# Antibody replacements against a Lactobacillales antitoxin

Target, an antitoxin from Lactobacillales: MLKSQYGIFKYPDGDIRLSIKFLDENYQTLGEFFIIEVNTFYPHIYKELEAVVTGQKEESDFGGNMLNIDIGKEETEVYYQMDDESLGEPCFISTDELYKLVLEWKEMEEKMHRGEDIFPVILED

Starting antibody Fv: VH: QVQLVQSGAEVKKPGASVKVSCKASGYTFTDYIMHWVRQAPGQGLEWMGYIFPRLRLTKYNEKFRGKATMTSDTSASTAYMELSSLRSDDTAVYYCARSTPISFSMDYWGQGTTVTVSS VL: DIVMTQSPSTLSASVGDRVTITCKASQDIFDALAWYQQKPGKAPKLLISDLNKLQSGVPSRFSGSGSGTEFTLTISSLQPDDFATYFCQQARSAQQTFGQGTKLEIK

Predicted complex (target, then binder):
């Protein structure tokens, strides 16, 4: 079970977004995928994950602003779109676990927008 | 108070190089993406690529791969774009512009740097 | 690359008119569409992000609508300050692209 910590990322213009940090440093790339791509493209990412988890597709993929996922039946690879200066290592996670995390993310994001207590850690000073 | 201030105009001969700077202030430099956009005389806007300083991630428009090199100096809150092997059709105004990593809408722009390439 | 096609290329209008500018994407870009205003000799100014999110300080007479592949920018009552060139931009693909621009001129 991946241990994670939710937070609120606050932009200077007052816009707030959900954030996550995984305690295992090997999952830093997965954290960035949530912060960047799930925040931006949740309905589309959810749809592709659901299609594979429910057996509608054998495999799928999604490319976002900075990261891609390649969705297999059992395992999903999360990685940066390569240019010559990529910093992050690919991350491998079970497809079922990723699907559950994306659902949890959405629930927590909705709680945040309703003003409910999600025990956030604000990541900016 | 977000501000992007670019280096001044340049006049170059074909075959030369130019390095344009974009100094950011009023926000946390590493939290935002810096894009480079060019506009040739009388033409529209053309995206050249970006750098994300927090992740040291660069992405180039394939048209400019090998022509443009984008770097940043986080301690100086400054992004750079170098153009090599200049040709007359590189004559343009070059803008830096920022966005968040979750929305590539460019909310603040530099004043532009005119690069003129003439023989 | 996602091609963004704006229409019309030039639009003549009078103060007080309601004007629309359209932008068509060559493929689905979801809601990842921005609109910019540019006056001669100036940098572009972001008007609308993420399809319909009006930027701070932008007058409410500006609005964006559409979805998928077809988008519009509407100015409900044209003011003298609105004569400029307008660009759409898709932010769906890592390879960002702009429309070719629409010049809004006084009739």
């Amino acid at each position: 079970m991946l241990k994670s910590q939710y937070g609120i990322f606050k932009y200077p213009d007052g816009d707030i977004r959900l954030s996550i940090k995984f305690l295992d440093e090997n999952y830093q790339t997965l954290g960035e995928f949530f912060i960047i791509e799930v925040n931006t493209f949740y309905p589309h990412i959810y749809k592709e994950l659901e299609a594979v988890v429910t057996g509608q597709k054998e495999e799928s993929d999604f490319g976002g602003n900075m990261l891609n996922i390649d969705i297999g039946k059992e395992e999903t690879e999360v990685y940066y779109q390569m240019d010559d200066e990529s910093l992050g290592e690919p991350c491998f996670i079970s497809t079922d676990e990723l699907y559950k995390l994306v659902l949890e993310w959405k629930e927590m994001e909705e709680k945040m927008h309703r003003g409910e207590d999600i025990f956030p850690v604000i990541l900016e000073d | 108070q977000v501000q992007l201030v670019q280096s001044g105009a340049e006049v170059k001969k074909p075959g030369a190089s130019v390095k344009v700077s974009c100094k950011a202030s009023g926000y946390t430099f590493t939290d935002y993406i810096m894009h480079w956009v060019r506009q040739a005389p009388g033409q529209g806007l053309e995206w050249m690529g970006y750098i994300f300083p927090r992740l040291r991630l660069t992405k180039y428009n394939e048209k400019f791969r090998g022509k443009a090199t984008m770097t940043s100096d986080t301690s100086a809150s400054t992004a750079y774009m170098e153009l090599s092997s200049l040709r007359s059709d590189d004559t343009a105004v070059y803008y830096c512009a920022r966005s968040t990593p979750i929305s590539f809408s460019m909310d603040y722009w530099g004043q532009g740097t005119t690069v003129t390439v003439s023989s | 690359d996602i091609v963004m096609t704006q229409s019309p290329s030039t639009l003549s209008a009078s103060v007080g008119d309601r004007v629309t500018i359209t932008c068509k994407a060559s493929q689905d870009i979801f809601d990842a569409l921005a609109w910019y205003q540019q006056k001669p000799g100036k940098a572009p100014k972001l008007l609308i992000s993420d399809l319909n999110k009006l930027q701070s300080g932008v007058p409410s007479r500006f609005s964006g609508s559409g979805s998928g592949t077809e988008f519009t920018l509407t100015i409900s009552s044209l003011q003298p300050d609105d004569f400029a060139t307008y660009f759409c931009q898709q932010a769906r693909s890592a390879q960002q692209t702009f429309g070719q621009g629409t010049k809004l001129e006084i009739k």

Antibody residues carry H: (heavy) or L: (light) and are numbered sequentially along each chain; target residues have no prefix. The site includes a helical stretch from Glu32 to His44, strand residues such as Tyr11, Phe62 and Tyr80, and loops bearing Met66 and Met82. All structures and binding outcomes here are computed, not measured.

## H:R54E

H:Arg54 in CDR-H2 forms a salt bridge with Glu32. Is H:R54E better, worse or a tie?

Worse, by prediction, so the starting design remains the reference, our running best. No reliable pose emerges. Glutamate probably turns attraction to Glu32 into repulsion.

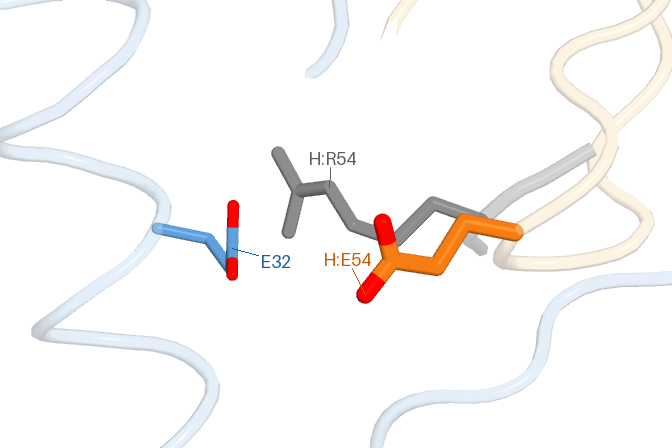
H:R54E overlaid on the earlier pose beside Glu32, with the old side chain gray, the new orange and the target blue. Throughout, dashed lines are the polar contacts of just the one model drawn; some don't hold up in repeat predictions, and the text doesn't count them.

## H:S103G

H:Ser103 in CDR-H3 grazes Asn65. Does H:S103G tend to improve or spoil binding?

It greatly improves predicted binding and becomes the reference. Glycine only brushes Thr40 and Asn65, but packing appears between H:Leu57 and Leu87, H:Lys59 and Met82, and H:Ile102 and Thr40. Some contacts disappear, including H:Pro101's backbone hydrogen bond to Asn65. Glycine's flexibility may let the antibody settle differently.

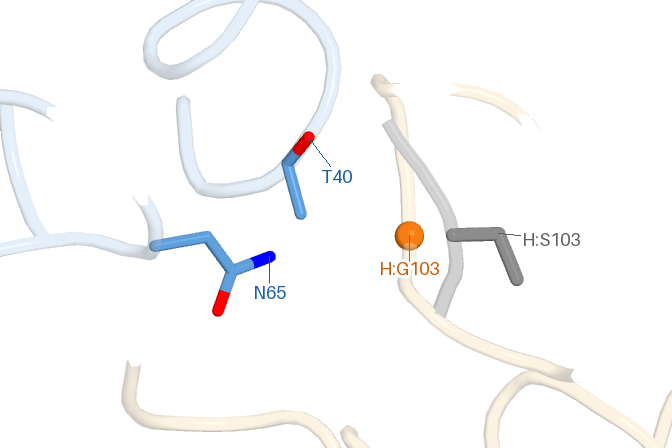
H:S103G beside Thr40 and Asn65.

## H:L57I and L:F30I

H:Leu57 in CDR-H2 rests against Tyr80, Met82 and Leu87; L:Phe30 in CDR-L1 meets Phe41, His44 and Phe62. Gain, loss or no change from isoleucine at both?

A large predicted loss. H:Ile57 keeps leucine's partners, while L:Ile30 retains only His44. Lost aromatic packing is a plausible cause, though this round cannot separate the replacements.

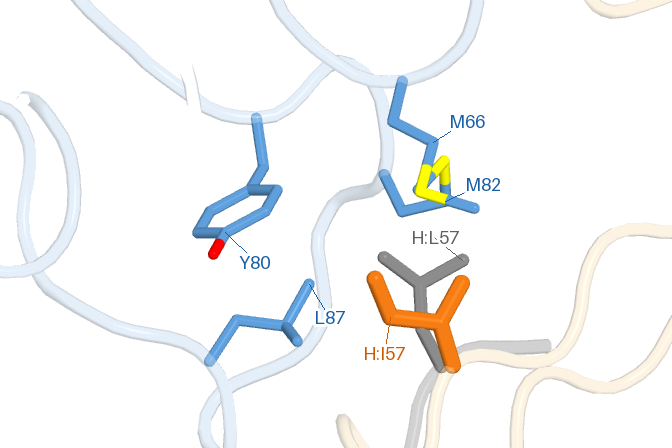
H:L57I among Met66, Tyr80, Met82 and Leu87.

## H:D31T and H:F104E

H:Asp31 in CDR-H1 touches Phe9, and H:Phe104 in CDR-H3 lies against Asn65 and Met66. Is H:D31T with H:F104E better, worse or tied?

Far worse in the prediction, with no dependable pose. Burying a charge beside Met66 could be costly, but threonine may contribute too.

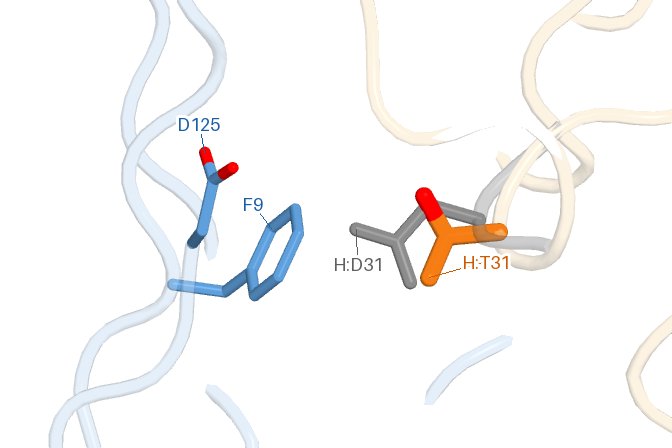
H:D31T overlaid on the earlier pose, with Phe9 and Asp125.

## H:L57I

H:Leu57 contacts Tyr80, Met82 and Leu87. Would H:L57I alone improve or spoil binding?

It is predicted to spoil it. Those contacts persist, while H:Phe104 loses Met66 and H:Ile102 gains a backbone hydrogen bond to Thr40, leaving no clear explanation. The larger loss in round 3 suggests that L:F30I does additional harm there.

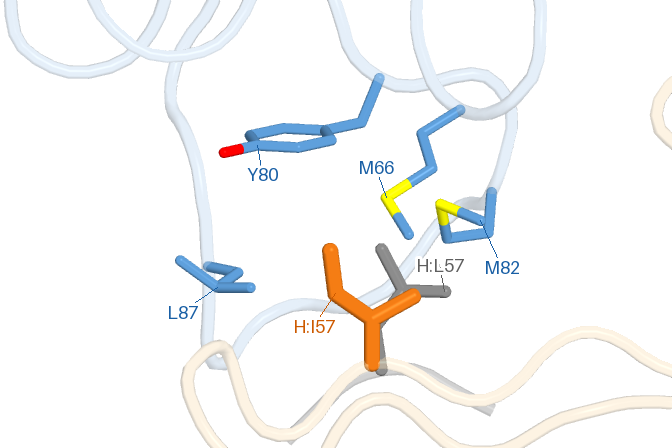
H:L57I beside Met66, Tyr80, Met82 and Leu87.

## L:Q95P

L:Gln95 in CDR-L3 has no consistent target contact. Gain, loss or no change from L:Q95P?

A predicted gain, carried into the reference. Proline has no steady partner either, and neighbouring L:Ala94 loses Asn65. Contacts do not explain the benefit; proline might stiffen the loop in a useful shape.

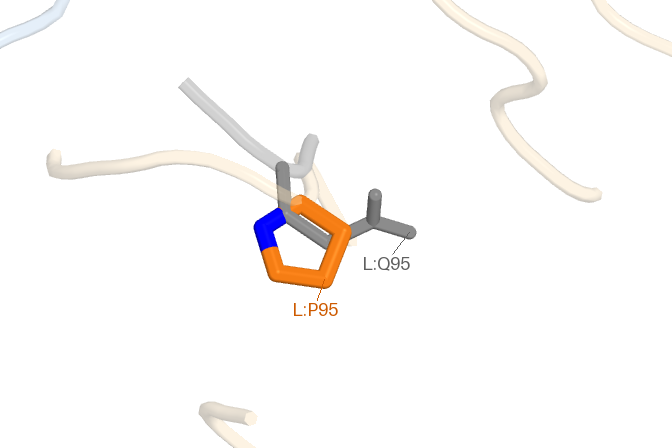
L:Q95P, with no target residue near enough to draw.

## L:F30N and L:R92D

L:Phe30 meets Phe41, His44 and Phe62. L:Arg92 in CDR-L3 shares both phenylalanines and hydrogen-bonds to Gly63's backbone. How does L:F30N with L:R92D rank: better, worse or tied?

Far worse, as modelled, and its placement is uncertain. Both new side chains are short and polar, probably ill suited to this aromatic patch, and aspartate cannot donate arginine's hydrogen bond.

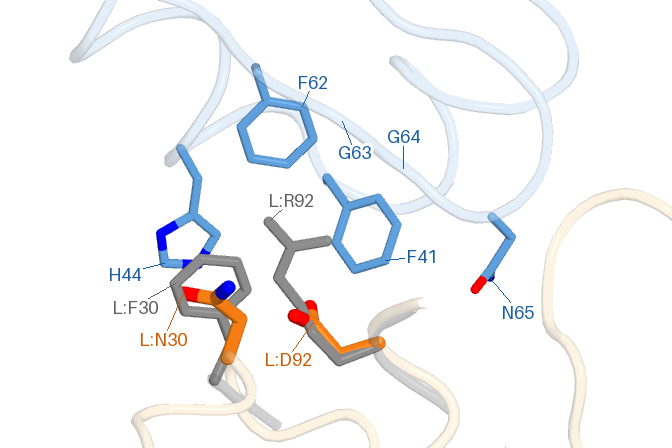
L:F30N and L:R92D overlaid on the earlier pose near Phe41, His44, Phe62 and Gly63.

## H:I33V and H:L57I

H:Ile33 in CDR-H1 presses on Met66, and H:Leu57 on Tyr80, Met82 and Leu87. Do H:I33V and H:L57I together help or hurt binding?

They help, the prediction says, and both enter the reference. H:Val33 only skims Met66, while H:Ile57 keeps the same partners. H:Pro101 regains its hydrogen bond to Asn65 but leaves Ile36, and H:Ile102 trades packing against Thr40 for Tyr11 and Ile36. Since H:L57I alone loses in round 5, its effect seems to depend on its surroundings; perhaps the smaller valine allows room to adjust.

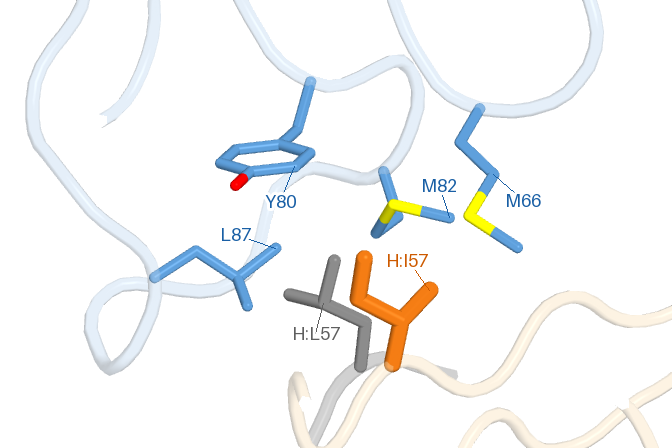
H:L57I facing Met66, Tyr80, Met82 and Leu87.

## H:L55I and H:P101I

H:Leu55 in CDR-H2 touches Glu32, and H:Pro101 in CDR-H3 makes a backbone hydrogen bond to Asn65. Gain, loss or no change from isoleucine at both?

A computed loss. H:Ile55 meets Tyr80 instead, and H:Ile101 touches Ile36 but lacks the hydrogen bond. Removing proline may loosen the loop, although either replacement could be responsible.

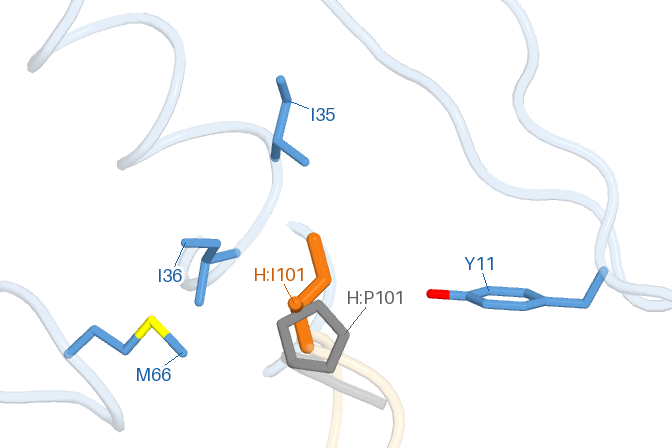
H:P101I among Tyr11, Ile35, Ile36 and Met66.

## H:I102F

H:Ile102 in CDR-H3 nestles against Tyr11, Arg17 and Ile36, with a backbone hydrogen bond to Thr40. Is H:I102F better, worse or a tie?

Far worse, by prediction. Phenylalanine lands on Phe62 and Gly63 instead, while H:Asp31 loses Phe9, H:Thr100 loses Tyr11 and L:Arg92 loses Phe62. The ring apparently fits isoleucine's niche poorly, shifting the pose.

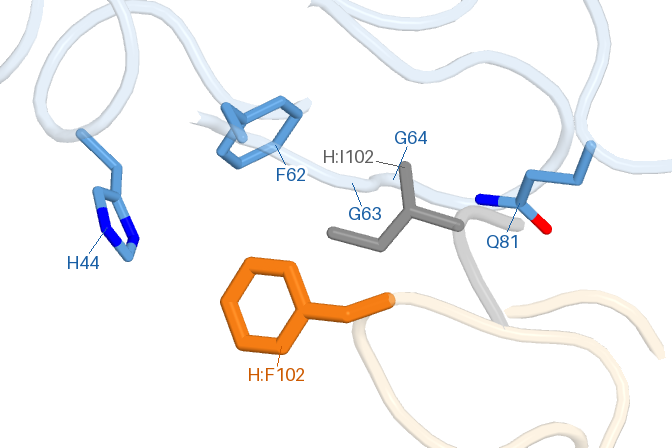
H:I102F near His44, Phe62 and Gly63, with the old binder laid onto the new pose.

## L:R92I

L:Arg92 lies along Phe41 and Phe62 and hydrogen-bonds to Gly63. Does L:R92I tend to improve or spoil binding?

It badly spoils predicted binding. Isoleucine keeps only Phe41, and L:Phe30 loses both phenylalanines. New heavy-chain hydrogen bonds to Asn65 and Gln81 do not compensate. Arginine's reach and polar tip probably both matter.

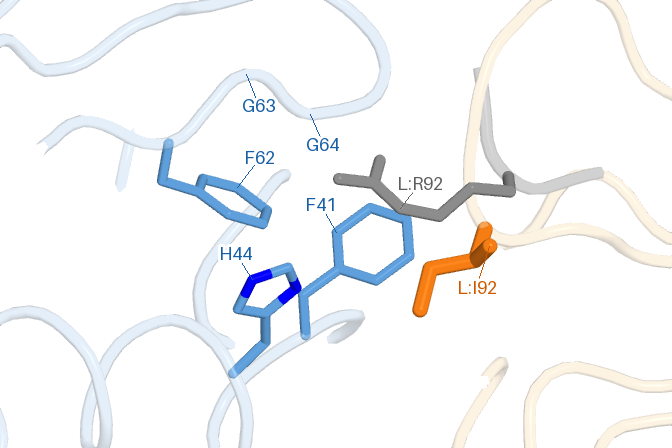
L:R92I beside Phe41, His44, Phe62 and Gly63.

## H:I57E and L:F30Y

H:Ile57 contacts Tyr80, Met82 and Leu87; L:Phe30 contacts Phe41, His44 and Phe62. Gain, loss or no change from H:I57E with L:F30Y?

A large predicted loss, without a trustworthy pose. Glutamate brings charge to a hydrophobic patch, and tyrosine's hydroxyl might crowd the aromatic one; their separate effects are unknown.

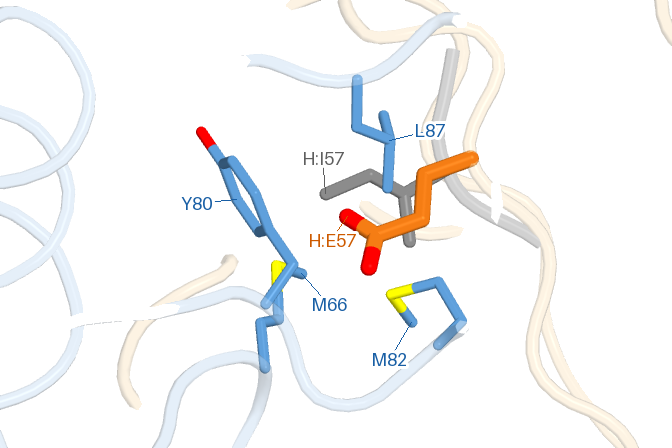
H:I57E overlaid on the earlier pose among Met66, Tyr80, Met82 and Leu87.

## H:I102Y

H:Ile102 touches Tyr11, Arg17 and Ile36 and hydrogen-bonds to Thr40. Which describes H:I102Y: better, worse or tied?

Worse, as computed. Tyrosine keeps the packing partners and adds Asn39, but the Thr40 bond disappears and H:Thr100 loses Tyr11. Its hydroxyl may suit this partly polar niche better than phenylalanine's bare ring, yet both seem too bulky.

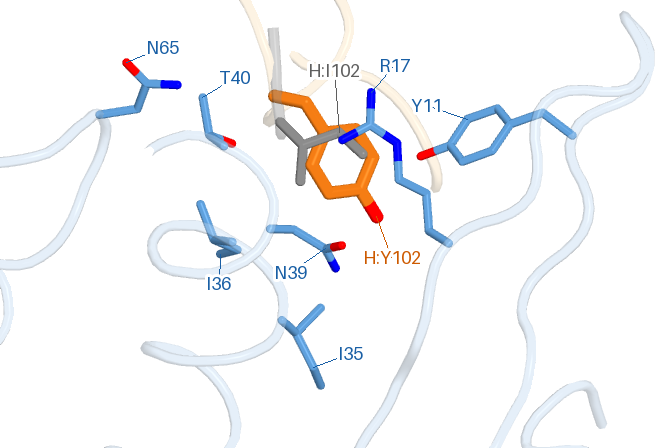
H:I102Y among Tyr11, Arg17, Ile36, Asn39 and Thr40.

## L:R92F

L:Arg92 spans Phe41, Phe62 and Gly63's backbone. Would L:R92F improve or spoil binding?

It is expected to spoil it severely. The ring reaches Phe41, His44 and Phe62 but cannot hydrogen-bond to Gly63. L:Phe30 loses Phe41, and heavy-chain contacts rearrange. As with isoleucine, hydrophobic packing seems unable to replace arginine's bond.

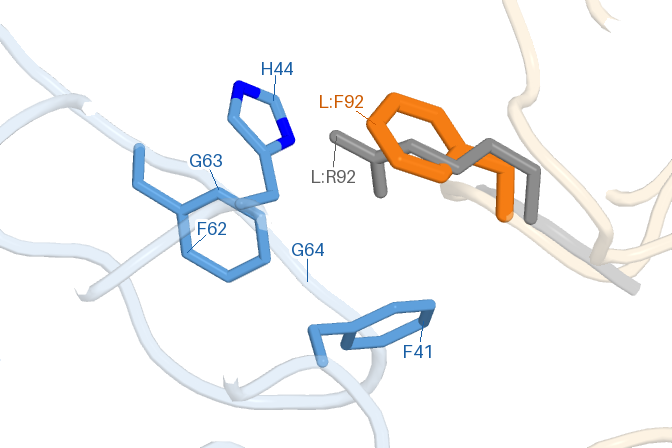
L:R92F beside Phe41, His44, Phe62 and Gly63.

## H:D31Y and H:F52I

H:Asp31 touches Phe9, and H:Phe52 in CDR-H2 leans on Met66. Gain, loss or no change from H:D31Y with H:F52I?

A large modelled loss, with the pose unresolved. Tyrosine may crowd Phe9, or isoleucine may forfeit favorable packing between ring and methionine.

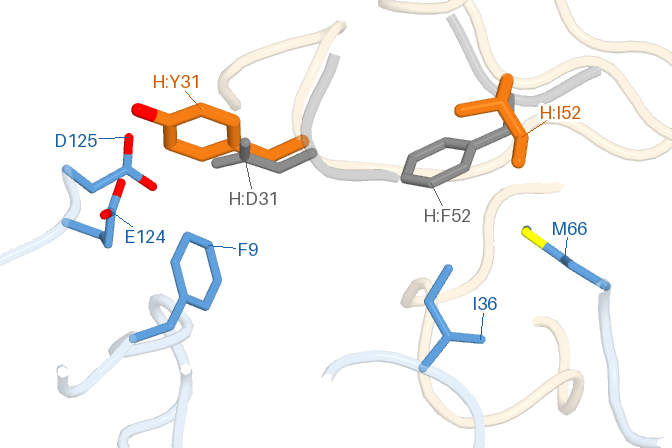
H:D31Y and H:F52I overlaid on the earlier pose near Phe9, Ile36 and Met66.

## What this target wants

The best design carries H:I33V, H:L57I, H:S103G and L:Q95P, and is predicted to bind far better than the start.

Its sequence: VH: QVQLVQSGAEVKKPGASVKVSCKASGYTFTDYVMHWVRQAPGQGLEWMGYIFPRLRITKYNEKFRGKATMTSDTSASTAYMELSSLRSDDTAVYYCARSTPIGFSMDYWGQGTTVTVSS VL: DIVMTQSPSTLSASVGDRVTITCKASQDIFDALAWYQQKPGKAPKLLISDLNKLQSGVPSRFSGSGSGTEFTLTISSLQPDDFATYFCQQARSAPQTFGQGTKLEIK

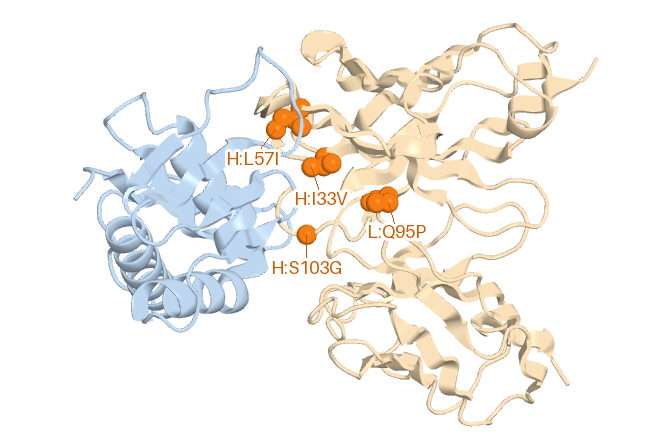
The final complex, target pale blue and binder pale orange, with side chains that differ from the start as orange spheres.

On the light chain, the predictions favor aromatic L:Phe30 against Phe41, His44 and Phe62, with L:Arg92 reaching Gly63's backbone. On the heavy chain, they favor positive H:Arg54 opposite Glu32 and compact, hydrophobic H:Ile102 beside Tyr11, Arg17 and Ile36. Paired replacements lend weaker support to H:Phe52 and H:Phe104 around Met66, and to a hydrophobic side chain at H:57.

Loop shape appears to matter too: H:Gly103 and L:Pro95 are favored despite little or no direct contact, while H:Ile57 comes out ahead only alongside H:Val33. The predictions disfavor reversed charge at H:54, rings at H:102, hydrophobic replacements at L:92 and, less certainly, acidic side chains facing the hydrophobic patches.